Design review of a minibinder for proteasome activator complex subunit 1

The target is mammalian proteasome activator complex subunit 1, possibly only part of the full protein. Its site is a largely hydrophobic surface formed by several helices and neighboring loops, with charged residues around the edge.

Target sequence: MATLRVQPEAQAKVDVFREDLCTKAENLLGSYFPKKISELDAFLKEPALNEINLNNLKAPLDIPIPDPAKEKEKEERKKQQEKEDKSEKKKGEDEDKGPPCGPVNCNEKIVVLLQRLKPEIKDVIEQLNLEKVFELMTSLHTKLEGFHTQISKYFSERGDAVTKAAKQPHVGDYRQLVHELDEAEYRDIRLMVMEIRNAYAVLYDIILKNFEKLKKPRGETKGMIY

Starting binder, 89 residues: SEAEALWDDFYARAYEIIQRMEEARGDKARQRALRQELIDLIKSFARQYFALLDRQLGDGPDDQNEKIAAQIWTAMVAKVLMAYADSLQ

Predicted structure:
């Protein structure tokens, strides 16, 4: 092999370094992708993602449904009391809180699943996004980035639905809308896990089928590389 | 080949940076600067290598899969290189 006028010892050190990096990269590829596929397969099989009875997904919606008669009676008493105690009653002490409603929490089952899903979204994106190297895989990258937006949208839409249910608590459809949003997110979480797992599986298969072409970057004679 | 030349140059330059990081043990400012040089090298290499592949490969599924495989491999080599660099700090 005709080499440049580089000292053989210096080139040999670079060759050892290159071989060490390539070996470690190959081992990382052969351990990392199967590991992620296996972990996400296990997640997809967990009871938490395979709930058959969707009633078990319902979050408490502690939004009181006022009795119209009692609310009307309460309004009339308050109005009469204000007329009688006009000069003494401070508005600050009798704050207008509107309809009584304590805090309404997130769906804790959904939150726990999202807490597990978010690192997996981050990991697959980081695997594909080494500081702007991923422009060649724009479609897949955009899809995976969209999962972050989809999650944020869920909390926004659920918050709006809870607010509507609190404003008109006698309309059962608004309560059901919150439950329907939670059920849809539950299905979307399972779909997102499956899509991440499938992304790793497809990418791993592509690498395995093309690996020999990638490993021949060293100086072979012209025309011997494919 | 042109791809071989890009990789040969990458490994030679990466090796040189790693040697300078080893010599700069204990100098955190120098270590940070060399780490950034390594990142810049990876970015420059990836841009050139993927542009080369775009010129040499077509739009068919097999050629697109080869581009994807090259991207993943480049990311793996970069990940191992940066882990090695971080172990010197």
């Amino acid at each position: 092999m005709a080499t440049l006028r580089v000292q053989p010892e210096a080139q040999a050190k670079v060759d050892v370094f290159r071989e060490d990096l390539c070996t470690k990269a190959e081992n990382l590829l052969g351990s990392y992708f199967p590991k992620k596929i296996s972990e996400l397969d296990a997640f997809l099989k967990e009871p938490a993602l395979n709930e058959i009875n969707l009633n078990n997904l319902k979050a408490p919606l502690d939004i009181p449904i006022p009795d119209p008669a009692k609310e009307k009676e309460k309004e009339e008493r308050k109005k009469q009391q204000e007329k009688e105690d006009k000069s003494e009653k401070k508005k600050g002490e009798d704050e207008d809180k509107g309809p009584p409603c304590g805090p309404v929490n997130c769906n804790e089952k959904i939150v726990v699943l999202l807490q597990r899903l978010k690192p997996e979204i981050k990991d697959v994106i980081e695997q594909l996004n080494l500081e702007k190297v991923f422009e060649l895989m724009t479609s897949l990258h955009t899809k995976l980035e969209g999962f972050h937006t989809q999650i944020s949208k869920y909390f926004s839409e659920r918050g709006d639905a809870v607010t509507k249910a609190a404003k008109q608590p006698h309309v059962g459809d608004y309560r059901q809308l919150v439950h329907e949003l939670d059920e849809a997110e539950y299905r979307d979480i399972r779909l997102m896990v499956m899509e991440i797992r499938n992304a790793y599986a497809v990418l791993y298969d592509i690498i395995l089928k093309n690996f020999e072409k990638l490993k021949k970057p060293r100086g072979e004679t012209k025309g011997m590389i494919y | 080949s042109e791809a071989e030349a890009l990789w040969d140059d990458f490994y030679a330059r990466a090796y040189e940076i790693i040697q300078r990081m080893e010599e700069a043990r204990g100098d955190k400012a120098r270590q940070r600067a060399l780490r950034q040089e390594l990142i810049d090298l990876i970015k420059s290499f990836a841009r050139q290598y993927f542009a080369l592949l775009d010129r040499q490969l077509g739009d068919g599924p097999d050629d697109q899969n080869e581009k994807i495989a090259a991207q993943i491999w480049t990311a793996m080599v970069a990940k191992v290189l940066m882990a090695y660099a971080d172990s010197l700090q």

The binder lays its third helix across the site, flanked by its first and second. All structures here are modeled, so every effect on binding is a prediction rather than a measurement.

The first variant, E4→D/I18→L/N65→D/V80→Q, is predicted to weaken binding greatly relative to the start. Originally, binder E4 lies against target P217 and I225, I18 against F17, N65 against I206, and V80 among L21, K24 and A25. The variant cannot be placed reliably. A polar glutamine may suit the valine's mostly nonpolar surroundings poorly, but the edits are not separated here.

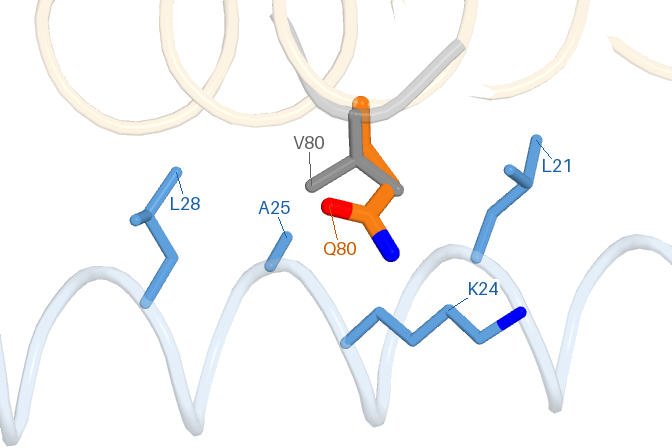
V80→Q laid onto the starting pose, with the old side chain gray, the new one orange, and target L21, K24, A25 and L28 blue. Here and below, any dashes link polar atoms that lie close in one sampled model; the text goes by what most predictions agree on, which may be fewer bonds.

On its own, N65→D leaves predicted binding about the same. Either side chain touches target I206 from helix 3, so the added charge seems tolerated and is unlikely to explain the previous loss alone. The start remains the running best.

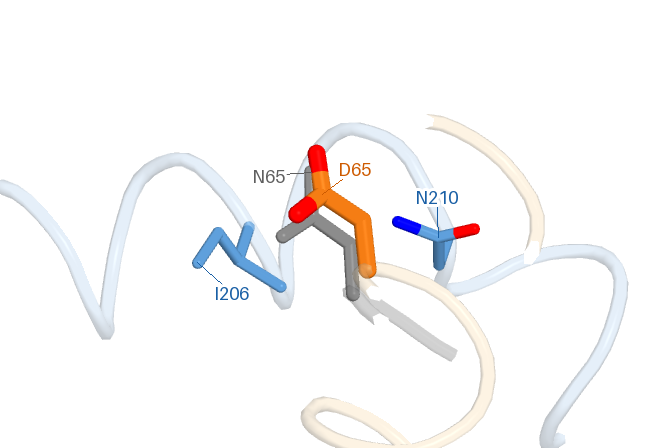
N65→D beside target I206 and N210.

W73→E is predicted to weaken binding sharply. The helix 3 tryptophan spans target C22, A25 and E26 on one helix and F211 and L214 on another. With glutamate, no dependable pose emerges, probably because a broad nonpolar ring gives way to a negative charge near target E26.

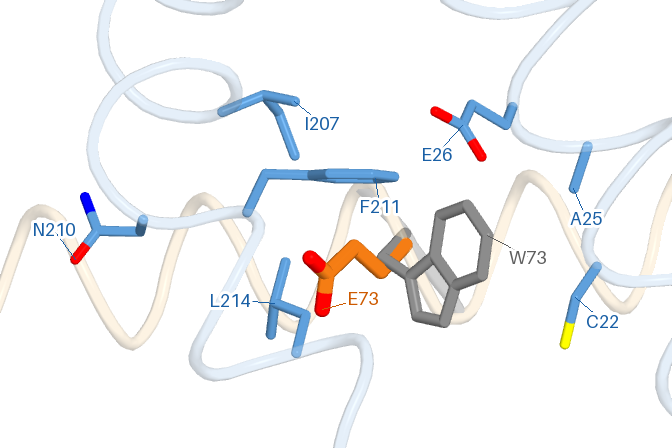
W73→E laid onto the earlier pose, among target C22, A25, E26, F211 and L214.

Together, E4→Q/Y11→F/N65→D/A75→N are predicted to strengthen binding. On helix 1, Q4 removes a like-charge pairing with target E220 and only grazes P217, while F11, lacking tyrosine's hydroxyl, keeps target R18 and L21 and adds C22. On helix 3, D65 stays against target I206, and N75 keeps L130 while hydrogen bonding to the target's E126 backbone. Binder Q71 also gains a backbone hydrogen bond, to target L128. No single edit can take the credit, and all four pass into the new running best.

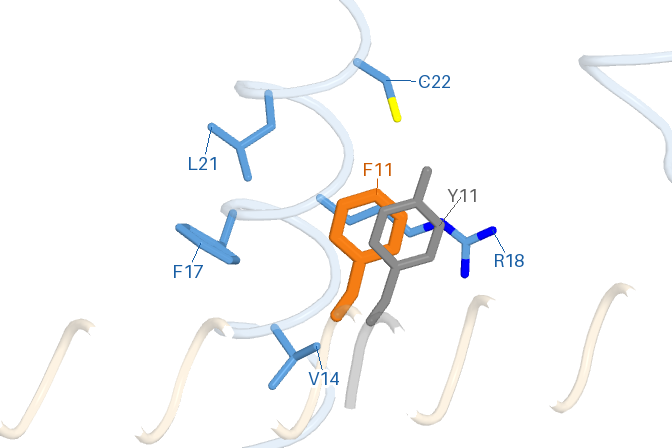
Y11→F with target V14, F17, R18, L21 and C22.

The reversal Q4→E is predicted to strengthen binding greatly. Local contacts explain little, since the glutamate only brushes target P217 and R218, although attraction to that arginine may help. On helix 2, binder D54 gains a salt bridge to target K132, and F50 moves against the same lysine. This becomes the running best, retaining F11, D65 and N75.

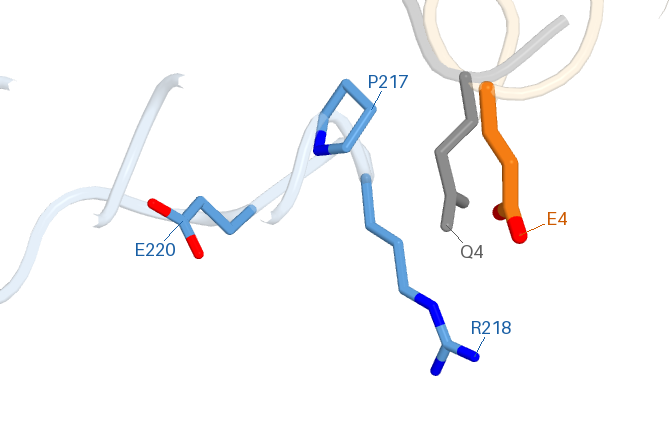
Q4→E near target P217, R218 and E220.

With F11→K/E16→D/D63→L/I68→A, predicted binding weakens severely, and the binder has no reliable placement. In the running best, E16 and D63 make no steady target contact, whereas F11 covers target R18, L21 and C22, and I68 meets L136, M137 and I206. Losing those hydrophobic side chains is the likelier cause, particularly with lysine arriving beside target R18, though the variant isolates neither.

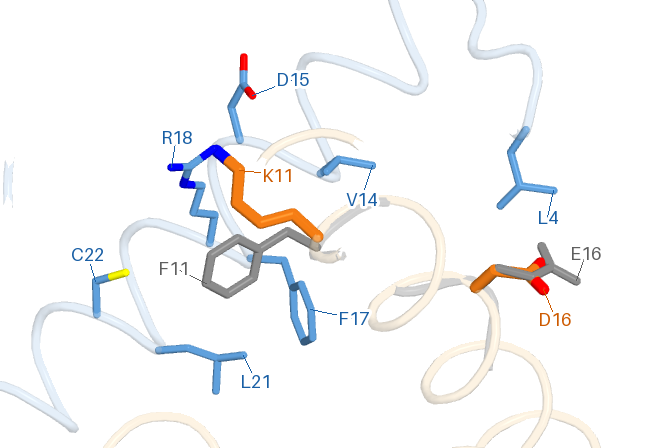
F11→K and E16→D laid onto the earlier pose, with target V14, D15, F17, R18, L21 and C22.

A large drop in binding is predicted for D54→W. The helix 2 aspartate's salt bridge to target K132 disappears, and tryptophan finds no steady partner. Binder Q71 also loses its hydrogen bond to that lysine's backbone, suggesting that the charge pair helps hold this edge of the interface together.

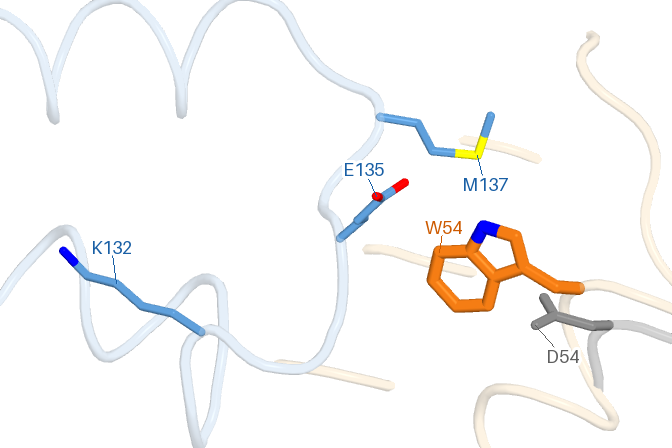
D54→W near target K132, E135 and M137.

W7→N/D8→N/R13→I/A14→M, all in helix 1, is predicted to weaken binding substantially. Binder position 7 trades contact with target P217 for a hydrogen bond to the Y226 backbone, and position 8 loses its salt bridge to target R18. Position 13 still has no steady contact, and M14 touches target F17 as alanine does. The pose shifts, and binder I18 leaves F17. The lost ring, lost charge or added bulk could each contribute.

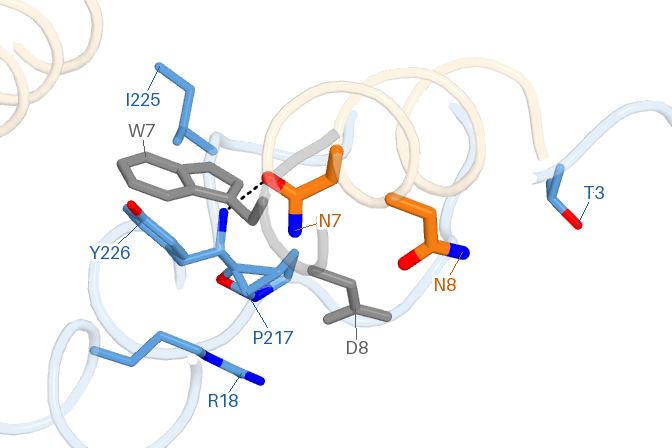
W7→N and D8→N with target R18, P217, I225 and Y226.

L81→H makes little difference to predicted binding and is not carried forward. Histidine keeps this helix 3 position's contact with target L21. Binder K79 gains target L28 while other contacts slip, including binder F11 with L21, so the position appears to tolerate a more polar residue.

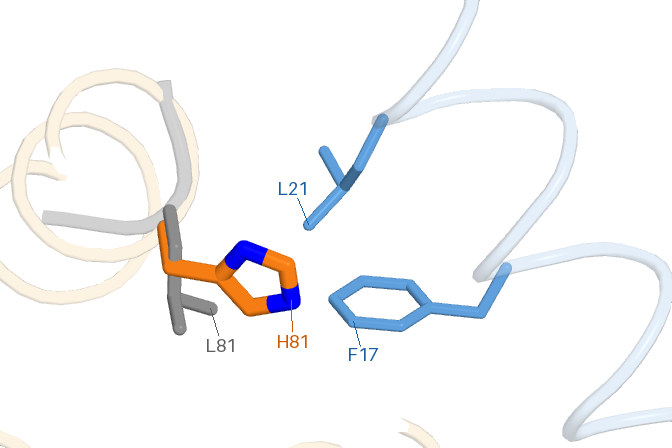
L81→H beside target F17 and L21.

I72→V is predicted to weaken binding greatly. From helix 3, isoleucine reaches target F33, V133, L203 and I207, whereas valine, one carbon smaller, keeps only F33 and I207. The bridge from binder D54 to target K132 also goes. Underfilling this hydrophobic pocket may unsettle the neighboring interface.

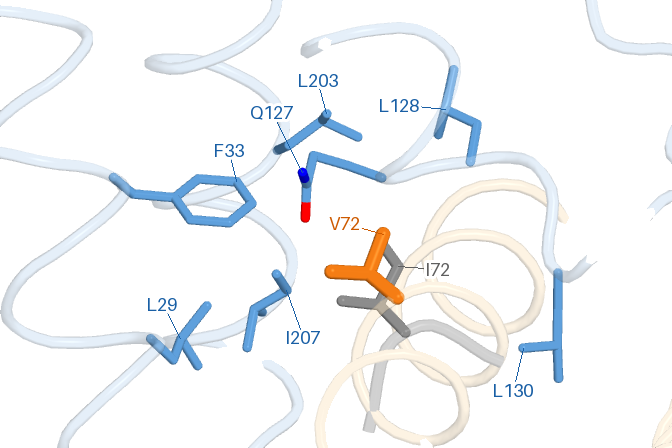
I72→V among target L29, F33, L130, L203 and I207.

Predicted binding is essentially unchanged by D63→H. Neither side chain makes steady target contact from this position early in helix 3, which probably explains the indifference. The running best keeps D63.

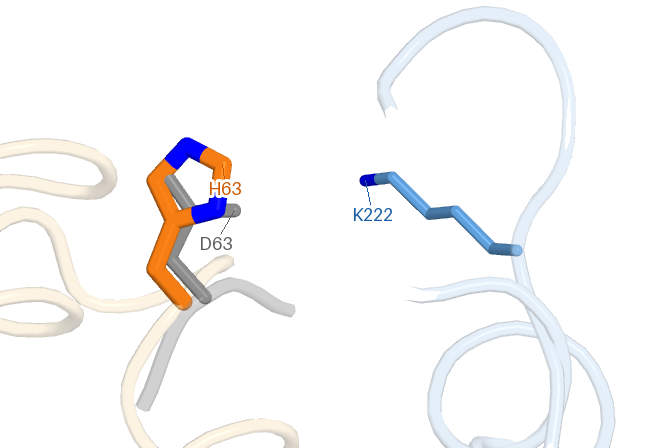
D63→H with target K222.

For A69→L, the prediction is much weaker binding. The helix 3 alanine nestles against target I206, N210 and L214, and the leucine variant yields no trustworthy pose. The space probably fits a methyl group and little more, even when the larger group is hydrophobic.

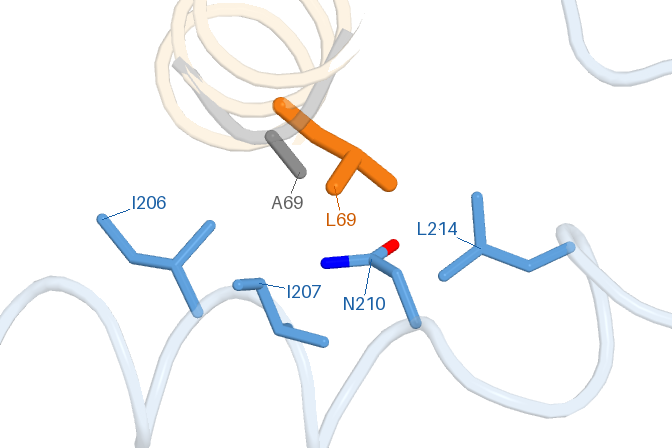
A69→L among target I206, I207, N210 and L214.

The combination E4→Q/Q64→E/N75→V/V77→I is predicted to weaken binding sharply. Binder Q4 no longer grazes target R218, E64 loses target L136, V75 moves from target L130 to F134, and I77 settles against target C22 and A25. The bridge to target K132 is again absent. Because Q4 alone is already predicted to be much weaker than E4, it could account for the loss, leaving the other edits unresolved.

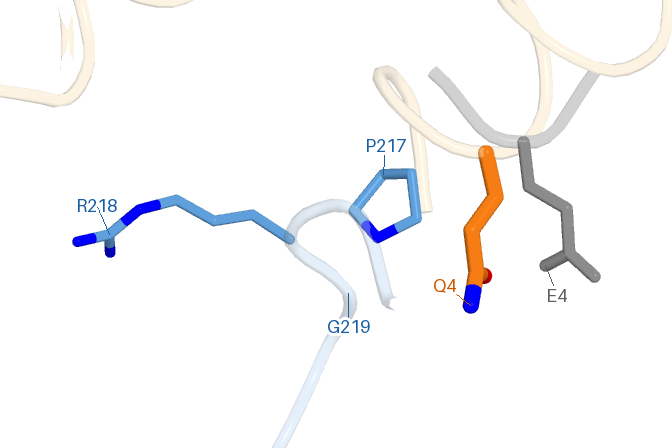
E4→Q near target P217, R218 and G219.

Under Q64→E/I68→T/I72→L/Y84→R, binding is predicted to weaken greatly. Binder positions 64 and 68 both lose target L136. L72 keeps target L203 and I207 but exchanges F33 and V133 for Q127. R84 stays on target F17 and forms a salt bridge with D20, though close to the positive K24, while the bridge to target K132 is lost. Poorer hydrophobic fit along helix 3 is plausible, but no edit can be singled out.

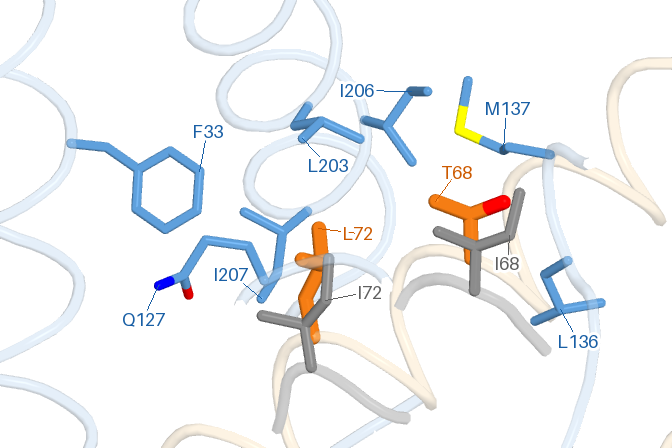
I72→L and I68→T with target F33, Q127, L136, M137, L203, I206 and I207.

F11→E is predicted to weaken binding by a wide margin. The glutamate leaves target R18, L21 and C22 for M224 and I225, making a salt bridge to R218 and a hydrogen bond to the I225 backbone. Meanwhile binder A14 loses target F17, and D54 loses target K132. The new polar links apparently cannot replace the ring's fit and the contacts that accompany it.

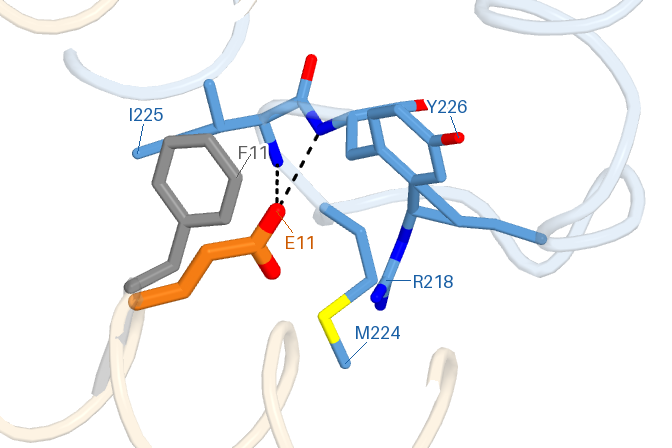
F11→E, with the old binder laid onto the new pose, near target R218, M224, I225 and Y226.

The best design overall is the one produced by Q4→E. It differs from the start by Y11→F/N65→D/A75→N, is predicted to bind much more strongly, and has a confidently modeled interface.

Final binder: SEAEALWDDFFARAYEIIQRMEEARGDKARQRALRQELIDLIKSFARQYFALLDRQLGDGPDDQDEKIAAQIWTNMVAKVLMAYADSLQ

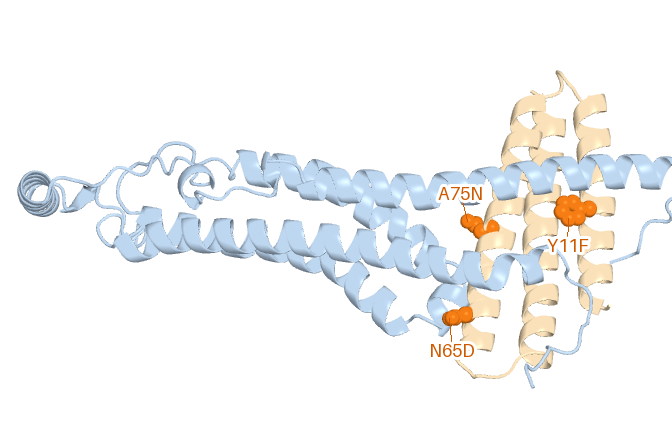
The final complex, with the target pale blue, the binder pale orange, and the changed side chains F11, D65 and N75 as orange spheres.

The predictions favor a binder whose third helix presents a closely sized hydrophobic face. That means isoleucine at 72 for the pocket around target F33 and L203, tryptophan at 73 spanning two target helices, and a small alanine at 69. Binder I68, M76 and V80 extend this face, though none is tested alone. On helix 1, the favored arrangement is an aromatic residue at 11 against target R18 and L21, with glutamate rather than glutamine at 4. F11 and N75 are supported as part of a combination, without separate credit.

Around the edge, the predictions favor an acidic binder residue at 54 paired with target K132, a bridge missing from many variants predicted to be weaker. Binder D8 and E66 make similar pairs with target R18 and K213. Positions 63, 65 and 81 each tolerate the single edit tried there. The changes to avoid are acidic residues at 11 or 73, extra bulk at 69, a smaller side chain at 72, and loss of the charge at 54.